User: An exposed tyrosine sits among the hydrophobic side chains of a helical patch on RNA-binding protein 26 (isoform 6, possibly a single domain), with charged residues around the rim. I have a 92-residue minibinder aimed at it.

Target: MVSKMIIENFEALKSWLSKTLEPICDADPSALAKYVLALVKKDKSEKELKALCIDQLDVFLQKETQIFVEKLFDAVNTKSYLPPPEQPSSGSLKVEFFPHQEKDIKKEEVTICVNTLQVI

Starting binder: PSKEEYVGRAAKKLKKLHPEESELAIRTIRKFPEEQAEVAYRAVEILVEGEDSEEALERLVKNSGYDDEAFYFRMELLALAVRKVKKAAAAQ

Predicted starting complex, target first:
Amino acid sequence: MVSKMIIENFEALKSWLSKTLEPICDADPSALAKYVLALVKKDKSEKELKALCIDQLDVFLQKETQIFVEKLFDAVNTKSYLPPPEQPSSGSLKVEFFPHQEKDIKKEEVTICVNTLQVI
Amino acid sequence: PSKEEYVGRAAKKLKKLHPEESELAIRTIRKFPEEQAEVAYRAVEILVEGEDSEEALERLVKNSGYDDEAFYFRMELLALAVRKVKKAAAAQ
């Protein structure tokens, strides 16, 4: 049986990717994070996904590719890309404590990738 | 035409605009698989010489028949890189 990666929170992973990619990539980190997320969402084994990521990301990350890919798969497997579950004073889930306006950044429109092409 | 021919055509157009800024866009084109090389070239053609419009690029992508999410975001990365070349060329 081929093992499959499990990603519990795509938005959290995308945020983690953006942050992690910013200091090491030649491309727009936000766009690259969406691309990486699209790669790891493919229905393939973890081994195949890792190889795919290394192959596809070397153009953007060059020397940093291998290190980043190992970090990414470690973060997914240990769930370290997820925010801490609860800390009242420092938790990212203090939404009800802040009058947090949900921005229109909440995208569930995977088909919006066409719309994303429009932005560029 | 082969992938190398499409890449060569795209590279020529981009380098004419700005040789140094073209490098990322050219590297990005090379990452499209052989069967997608024509679509990647047509995207560069639209962005550089044609109607650089969201509608034209959307039509190209939609008519390609590729609905893979990775393809869409690779195209976005290509378009961003090409527009960066155009911006640099306009600033010369």
């Amino acid at each position: 049986m081929v093992s499959k990666m499990i990603i519990e929170n795509f938005e959290a992973l995308k945020s983690w990717l953006s942050k992690t990619l910013e200091p090491i990539c030649d491309a727009d980190p936000s766009a690259l994070a969406k691309y990486v997320l699209a790669l790891v969402k493919k229905d393939k084994s973890e081994k195949e996904l890792k190889a795919l990521c290394i192959d596809q990301l070397d153009v953007f990350l060059q020397k940093e590719t291998q290190i980043f890919v190992e970090k990414l798969f470690d973060a997914v497997n240990t769930k370290s890309y997820l925010p801490p579950p609860e800390q009242p004073s420092s938790g990212s889930l203090k939404v009800e404590f802040f009058p947090h306006q949900e921005k229109d950044i909440k995208k569930e429109e995977v088909t919006i990738c066409v719309n994303t092409l429009q932005v560029i | 035409p082969s992938k190398e021919e499409y890449v060569g055509r795209a590279a020529k157009k981009l380098k004419k605009l700005h040789p140094e800024e073209s490098e990322l866009a050219i590297r990005t084109i090379r990452k499209f698989p052989e069967e997608q090389a024509e679509v990647a070239y047509r995207a560069v053609e639209i962005l550089v010489e044609g109607e650089d419009s969201e509608e034209a690029l959307e039509r190209l992508v939609k008519n390609s028949g590729y609905d893979d999410e990775a393809f869409y975001f690779r195209m976005e990365l290509l378009a961003l890189a090409v527009r960066k070349v155009k911006k640099a060329a306009a600033a010369q």

How does it sit?

Expert: Every structure and outcome here is computed, and none is measured. The binder's fifth helix lies against that tyrosine, target Y35, while its second helix covers target V59 and F60. Each round compares a binder substitution with the incumbent, the best design so far.

User: Is L77F predicted to help or harm the complex?

Expert: It is predicted to harm it greatly. Binder L77, on the fifth helix, nestles among target A31, L32, Y35 and F60. With phenylalanine, no reliable binding arrangement emerges, perhaps because the rigid ring overfills that hollow. Leucine stays.

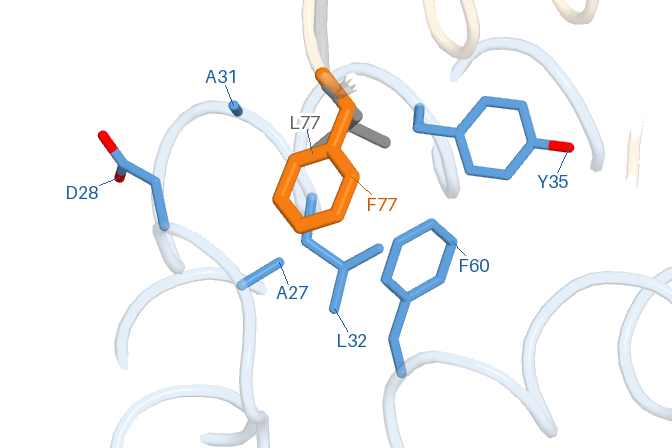
L77F near target A31, L32, Y35 and F60, with the old side chain gray, the new one orange and target residues blue. Only one of the repeated predictions is pictured each time, with dashes for its possible hydrogen bonds; some don't hold up in repeat predictions, and the text doesn't count them.

User: What is the expected outcome of K84R?

Expert: Likely improved binding. Binder K84, further along the fifth helix, has no lasting partner. Arginine forms a salt bridge with target D26 and a hydrogen bond to its backbone, plausibly because the broad guanidinium group offers more ways to reach that loop. This variant becomes the incumbent.

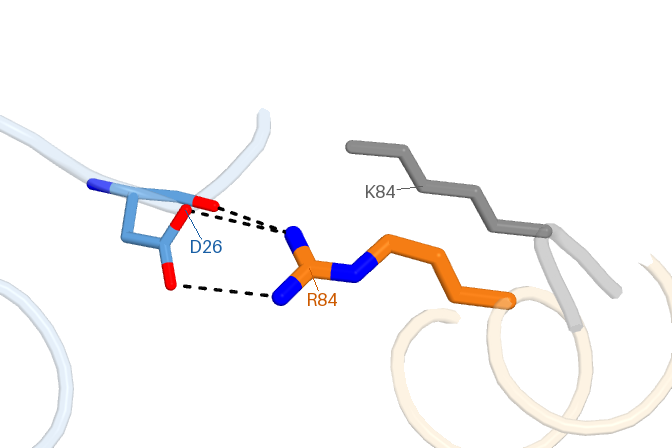
K84R beside target D26.

User: Is R27A predicted to be the better binder?

Expert: No, it is predicted to be far worse. Binder R27, on the second helix, begins with a salt bridge to target D26, but in the incumbent it only rests against target V59. Alanine leaves no dependable pose, suggesting that the long side chain provides useful cover there.

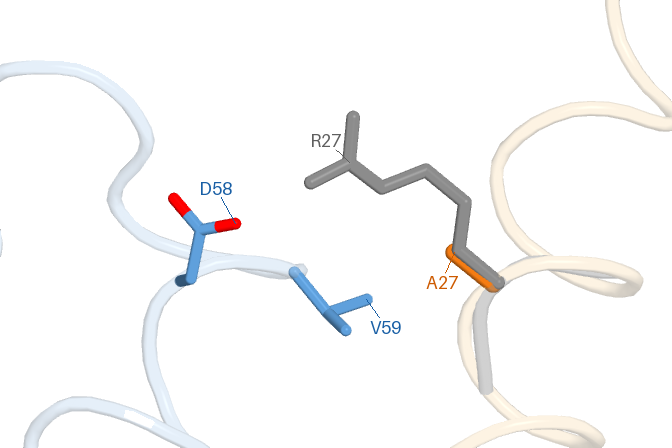
R27A near target D58 and V59.

User: Does D68G help or hurt?

Expert: It hurts badly in the prediction. Binder D68, in the loop before the fifth helix, pairs with target K42. Glycine removes the charge and may loosen the loop, and either could explain why the complex becomes uncertain.

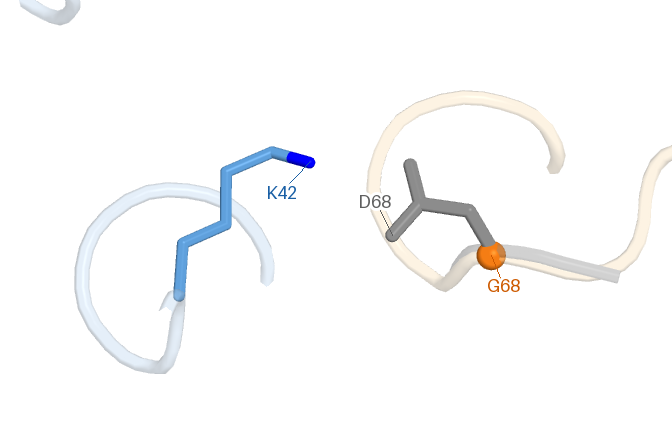
D68G beside target K42.

User: How should E76W compare with the incumbent?

Expert: Binding is likely to be severely impaired. Binder E76, on the fifth helix, makes a salt bridge with target K34. Tryptophan puts a bulky, neutral ring in its place, and no convincing pose remains. Lost charge and crowding are both possible causes.

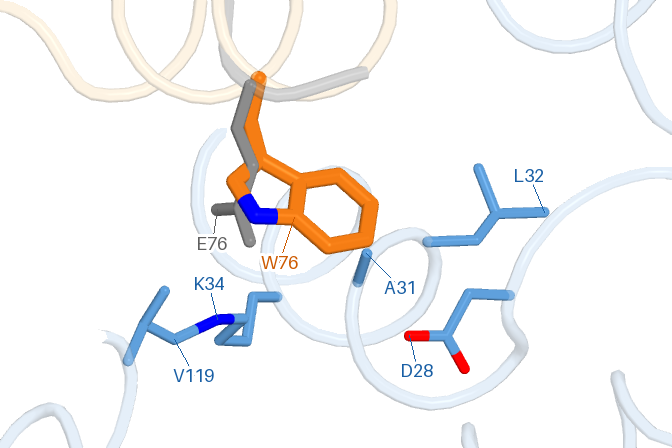
E76W near target A31, L32 and K34.

User: Would R27Q make a better binder?

Expert: No, the prediction is much worse. Glutamine retains more length than alanine, yet the contact with target V59 again gives way to an unsettled complex. Arginine's full reach may matter, or its charge near target D58.

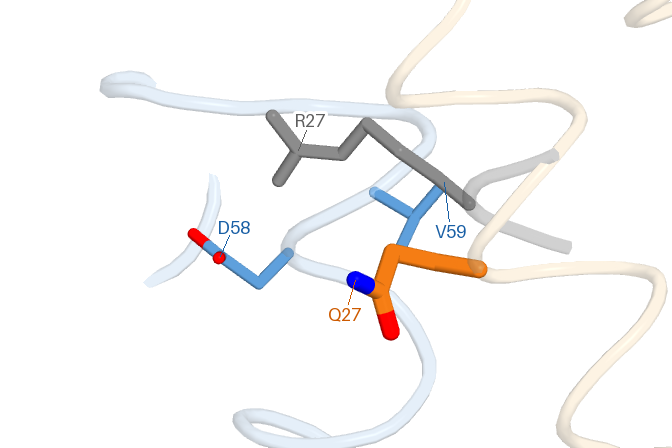
R27Q near target D58 and V59.

User: Is E23I helpful or harmful?

Expert: Helpful, as modelled, and it joins R84 in the incumbent. Neither glutamate nor isoleucine at this second-helix position touches the target consistently, so the contacts do not explain the gain.

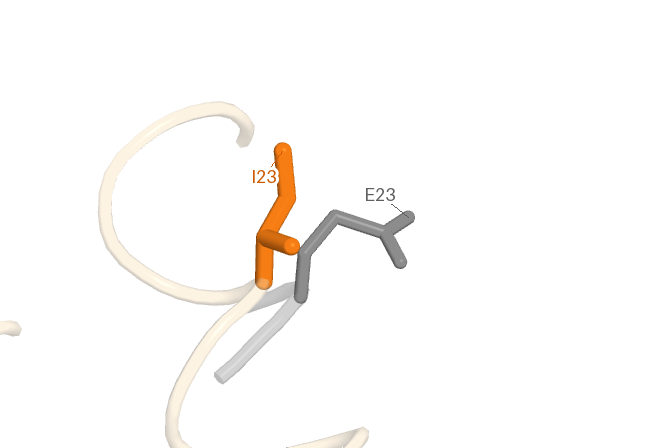
E23I, with no target residue close enough to draw.

User: What should I expect from L77T?

Expert: Likely a large loss of binding. Threonine is small and polar, and probably cannot fill the hollow that leucine occupies between target A31, L32, Y35 and F60. The binder finds no clear placement.

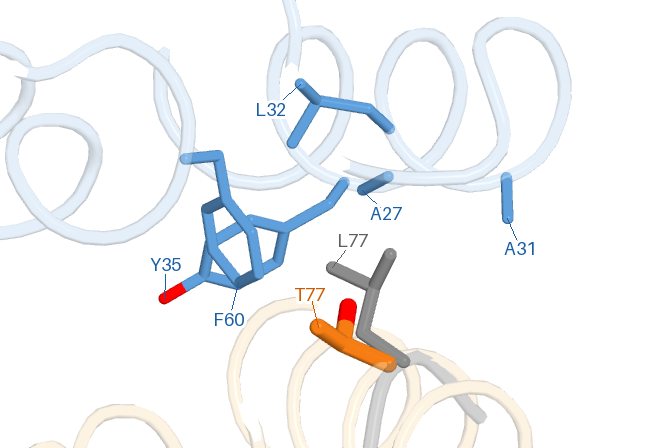
L77T near target A31, L32, Y35 and F60.

User: Does E69Y come out ahead?

Expert: No, it is predicted to fall far behind. Binder E69, early in the fifth helix, forms a salt bridge with target K41. Tyrosine cannot supply that negative charge, which may be why its pose is unreliable.

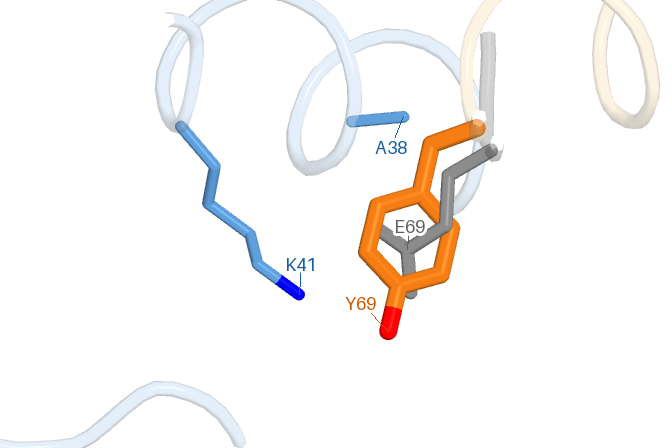
E69Y near target A38 and K41.

User: Would R74P help or harm?

Expert: It is expected to do great harm. Binder R74 hydrogen-bonds to target Y35 and Q56 and lies against the tyrosine ring. Proline cannot make those side-chain bonds and tends to kink helices. The complex becomes doubtful, though lost contacts and a distorted fifth helix cannot be told apart.

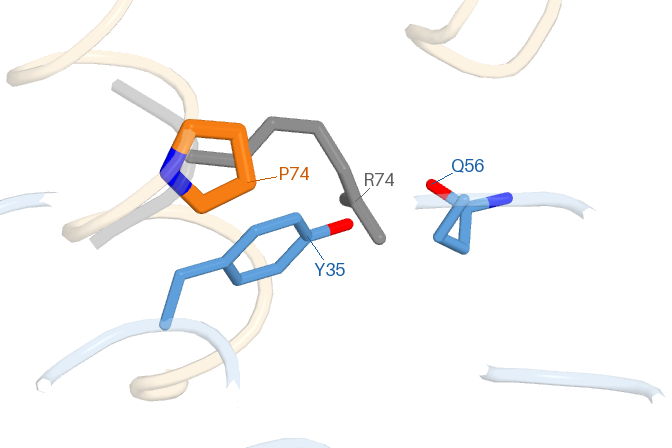
R74P near target Y35 and Q56.

User: How is E69I likely to fare?

Expert: Far worse than the incumbent, by prediction. Isoleucine, like tyrosine, gives up the salt bridge to target K41 and yields no trustworthy pose. With such different shapes faring alike, the missing charge is the simplest explanation.

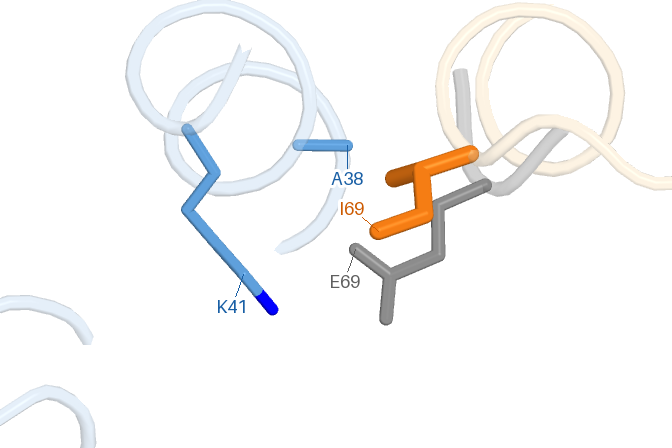
E69I near target A38 and K41.

User: Is L77I predicted to bind better?

Expert: No, predicted binding drops sharply. Isoleucine matches leucine in size and hydrophobicity but branches closer to the backbone. The fit against target A31, L32, Y35 and F60 can no longer be placed reliably, suggesting that shape matters here.

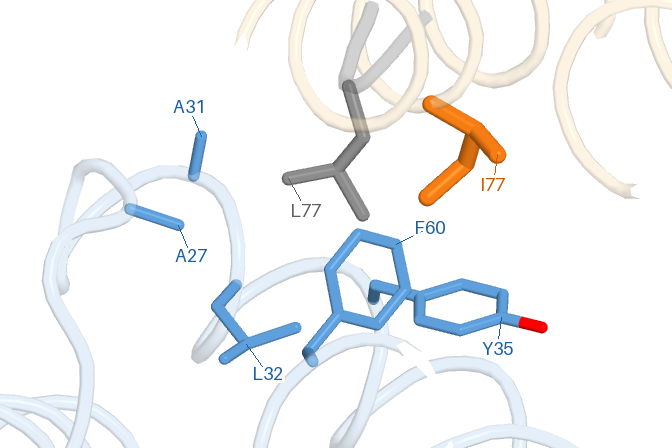
L77I near target A31, L32, Y35 and F60.

User: Does T28I harm or help?

Expert: It is predicted to help. Binder T28, on the second helix, only grazes target V59 and F60, whereas isoleucine sits against F60. Trading a hydroxyl for more hydrocarbon plausibly suits that aromatic surface. The incumbent now carries I28 along with I23 and R84.

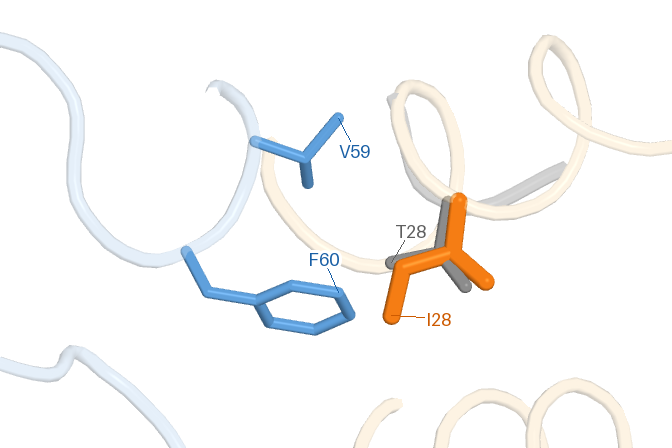
T28I near target V59 and F60.

User: What is the outlook for L77W?

Expert: Binding is likely to be heavily impaired. Tryptophan is probably too large for leucine's place among target A31, L32, Y35 and F60, and no stable arrangement is found. Larger, smaller and differently branched replacements all point to a close fit.

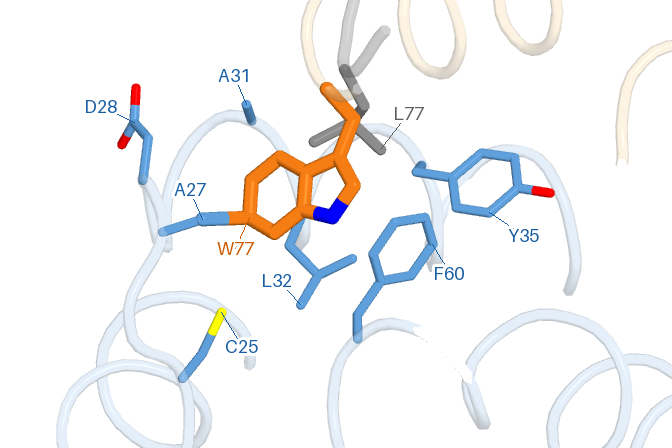
L77W near target A31, L32, Y35 and F60.

User: Is F73Y the better binder?

Expert: No, it is predicted to be comparable. At this fifth-helix position, both rings lie against target K34 and Y35, and the added hydroxyl gains no new partner. The incumbent keeps phenylalanine.

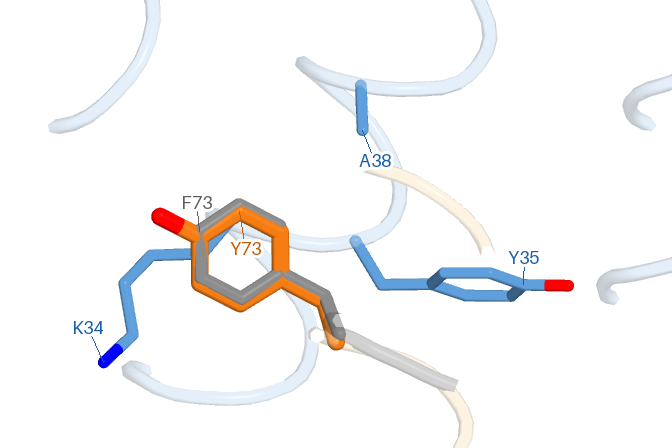
F73Y near target K34, Y35 and A38.

User: Is K62R helpful or harmful?

Expert: Neither; the prediction is roughly neutral. On the binder's fourth helix, neither lysine nor arginine has a steady target partner. The pose shifts, for reasons the contacts do not reveal, and the incumbent keeps lysine.

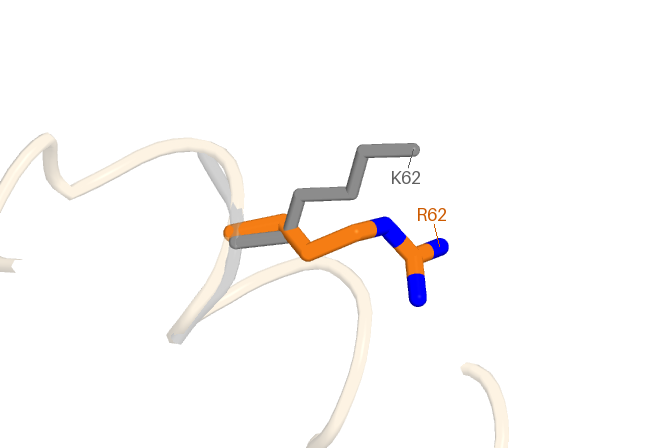
K62R, with the old binder laid onto the new pose and no target residue close enough to draw.

User: Which design is best overall?

Expert: The one combining E23I, T28I and K84R. It is predicted to bind far better than the start, with a confidently modelled interface.

Its sequence: PSKEEYVGRAAKKLKKLHPEESILAIRIIRKFPEEQAEVAYRAVEILVEGEDSEEALERLVKNSGYDDEAFYFRMELLALAVRRVKKAAAAQ

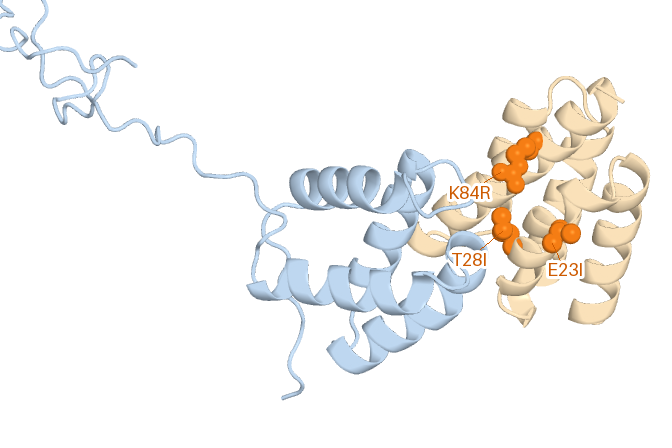
The whole final complex, with the target pale blue, the binder pale orange and the side chains of E23I, T28I and K84R as orange spheres.

User: What does this target want from a binder?

Expert: The predictions favor a closely fitted hydrophobic center. That means leucine at binder position 77, an aromatic ring at 73, either phenylalanine or tyrosine, and isoleucine at 28 against target F60. Binder R74 bonds to target Y35 and Q56, and binder R27 covers target V59.

Around the rim, they favor complementary charges. Binder D68, E69 and E76 meet target K42, K41 and K34 respectively, and binder R84 meets target D26. Binder L24, against target D26 and F60, and binder K31, paired with target D55 and D58, also contribute contacts but are untested. Isoleucine at binder 23 is favored without an evident reason.

They argue against resizing or reshaping binder L77, shortening R27, putting proline at 74, or trading the acids at 68, 69 and 76 for uncharged residues.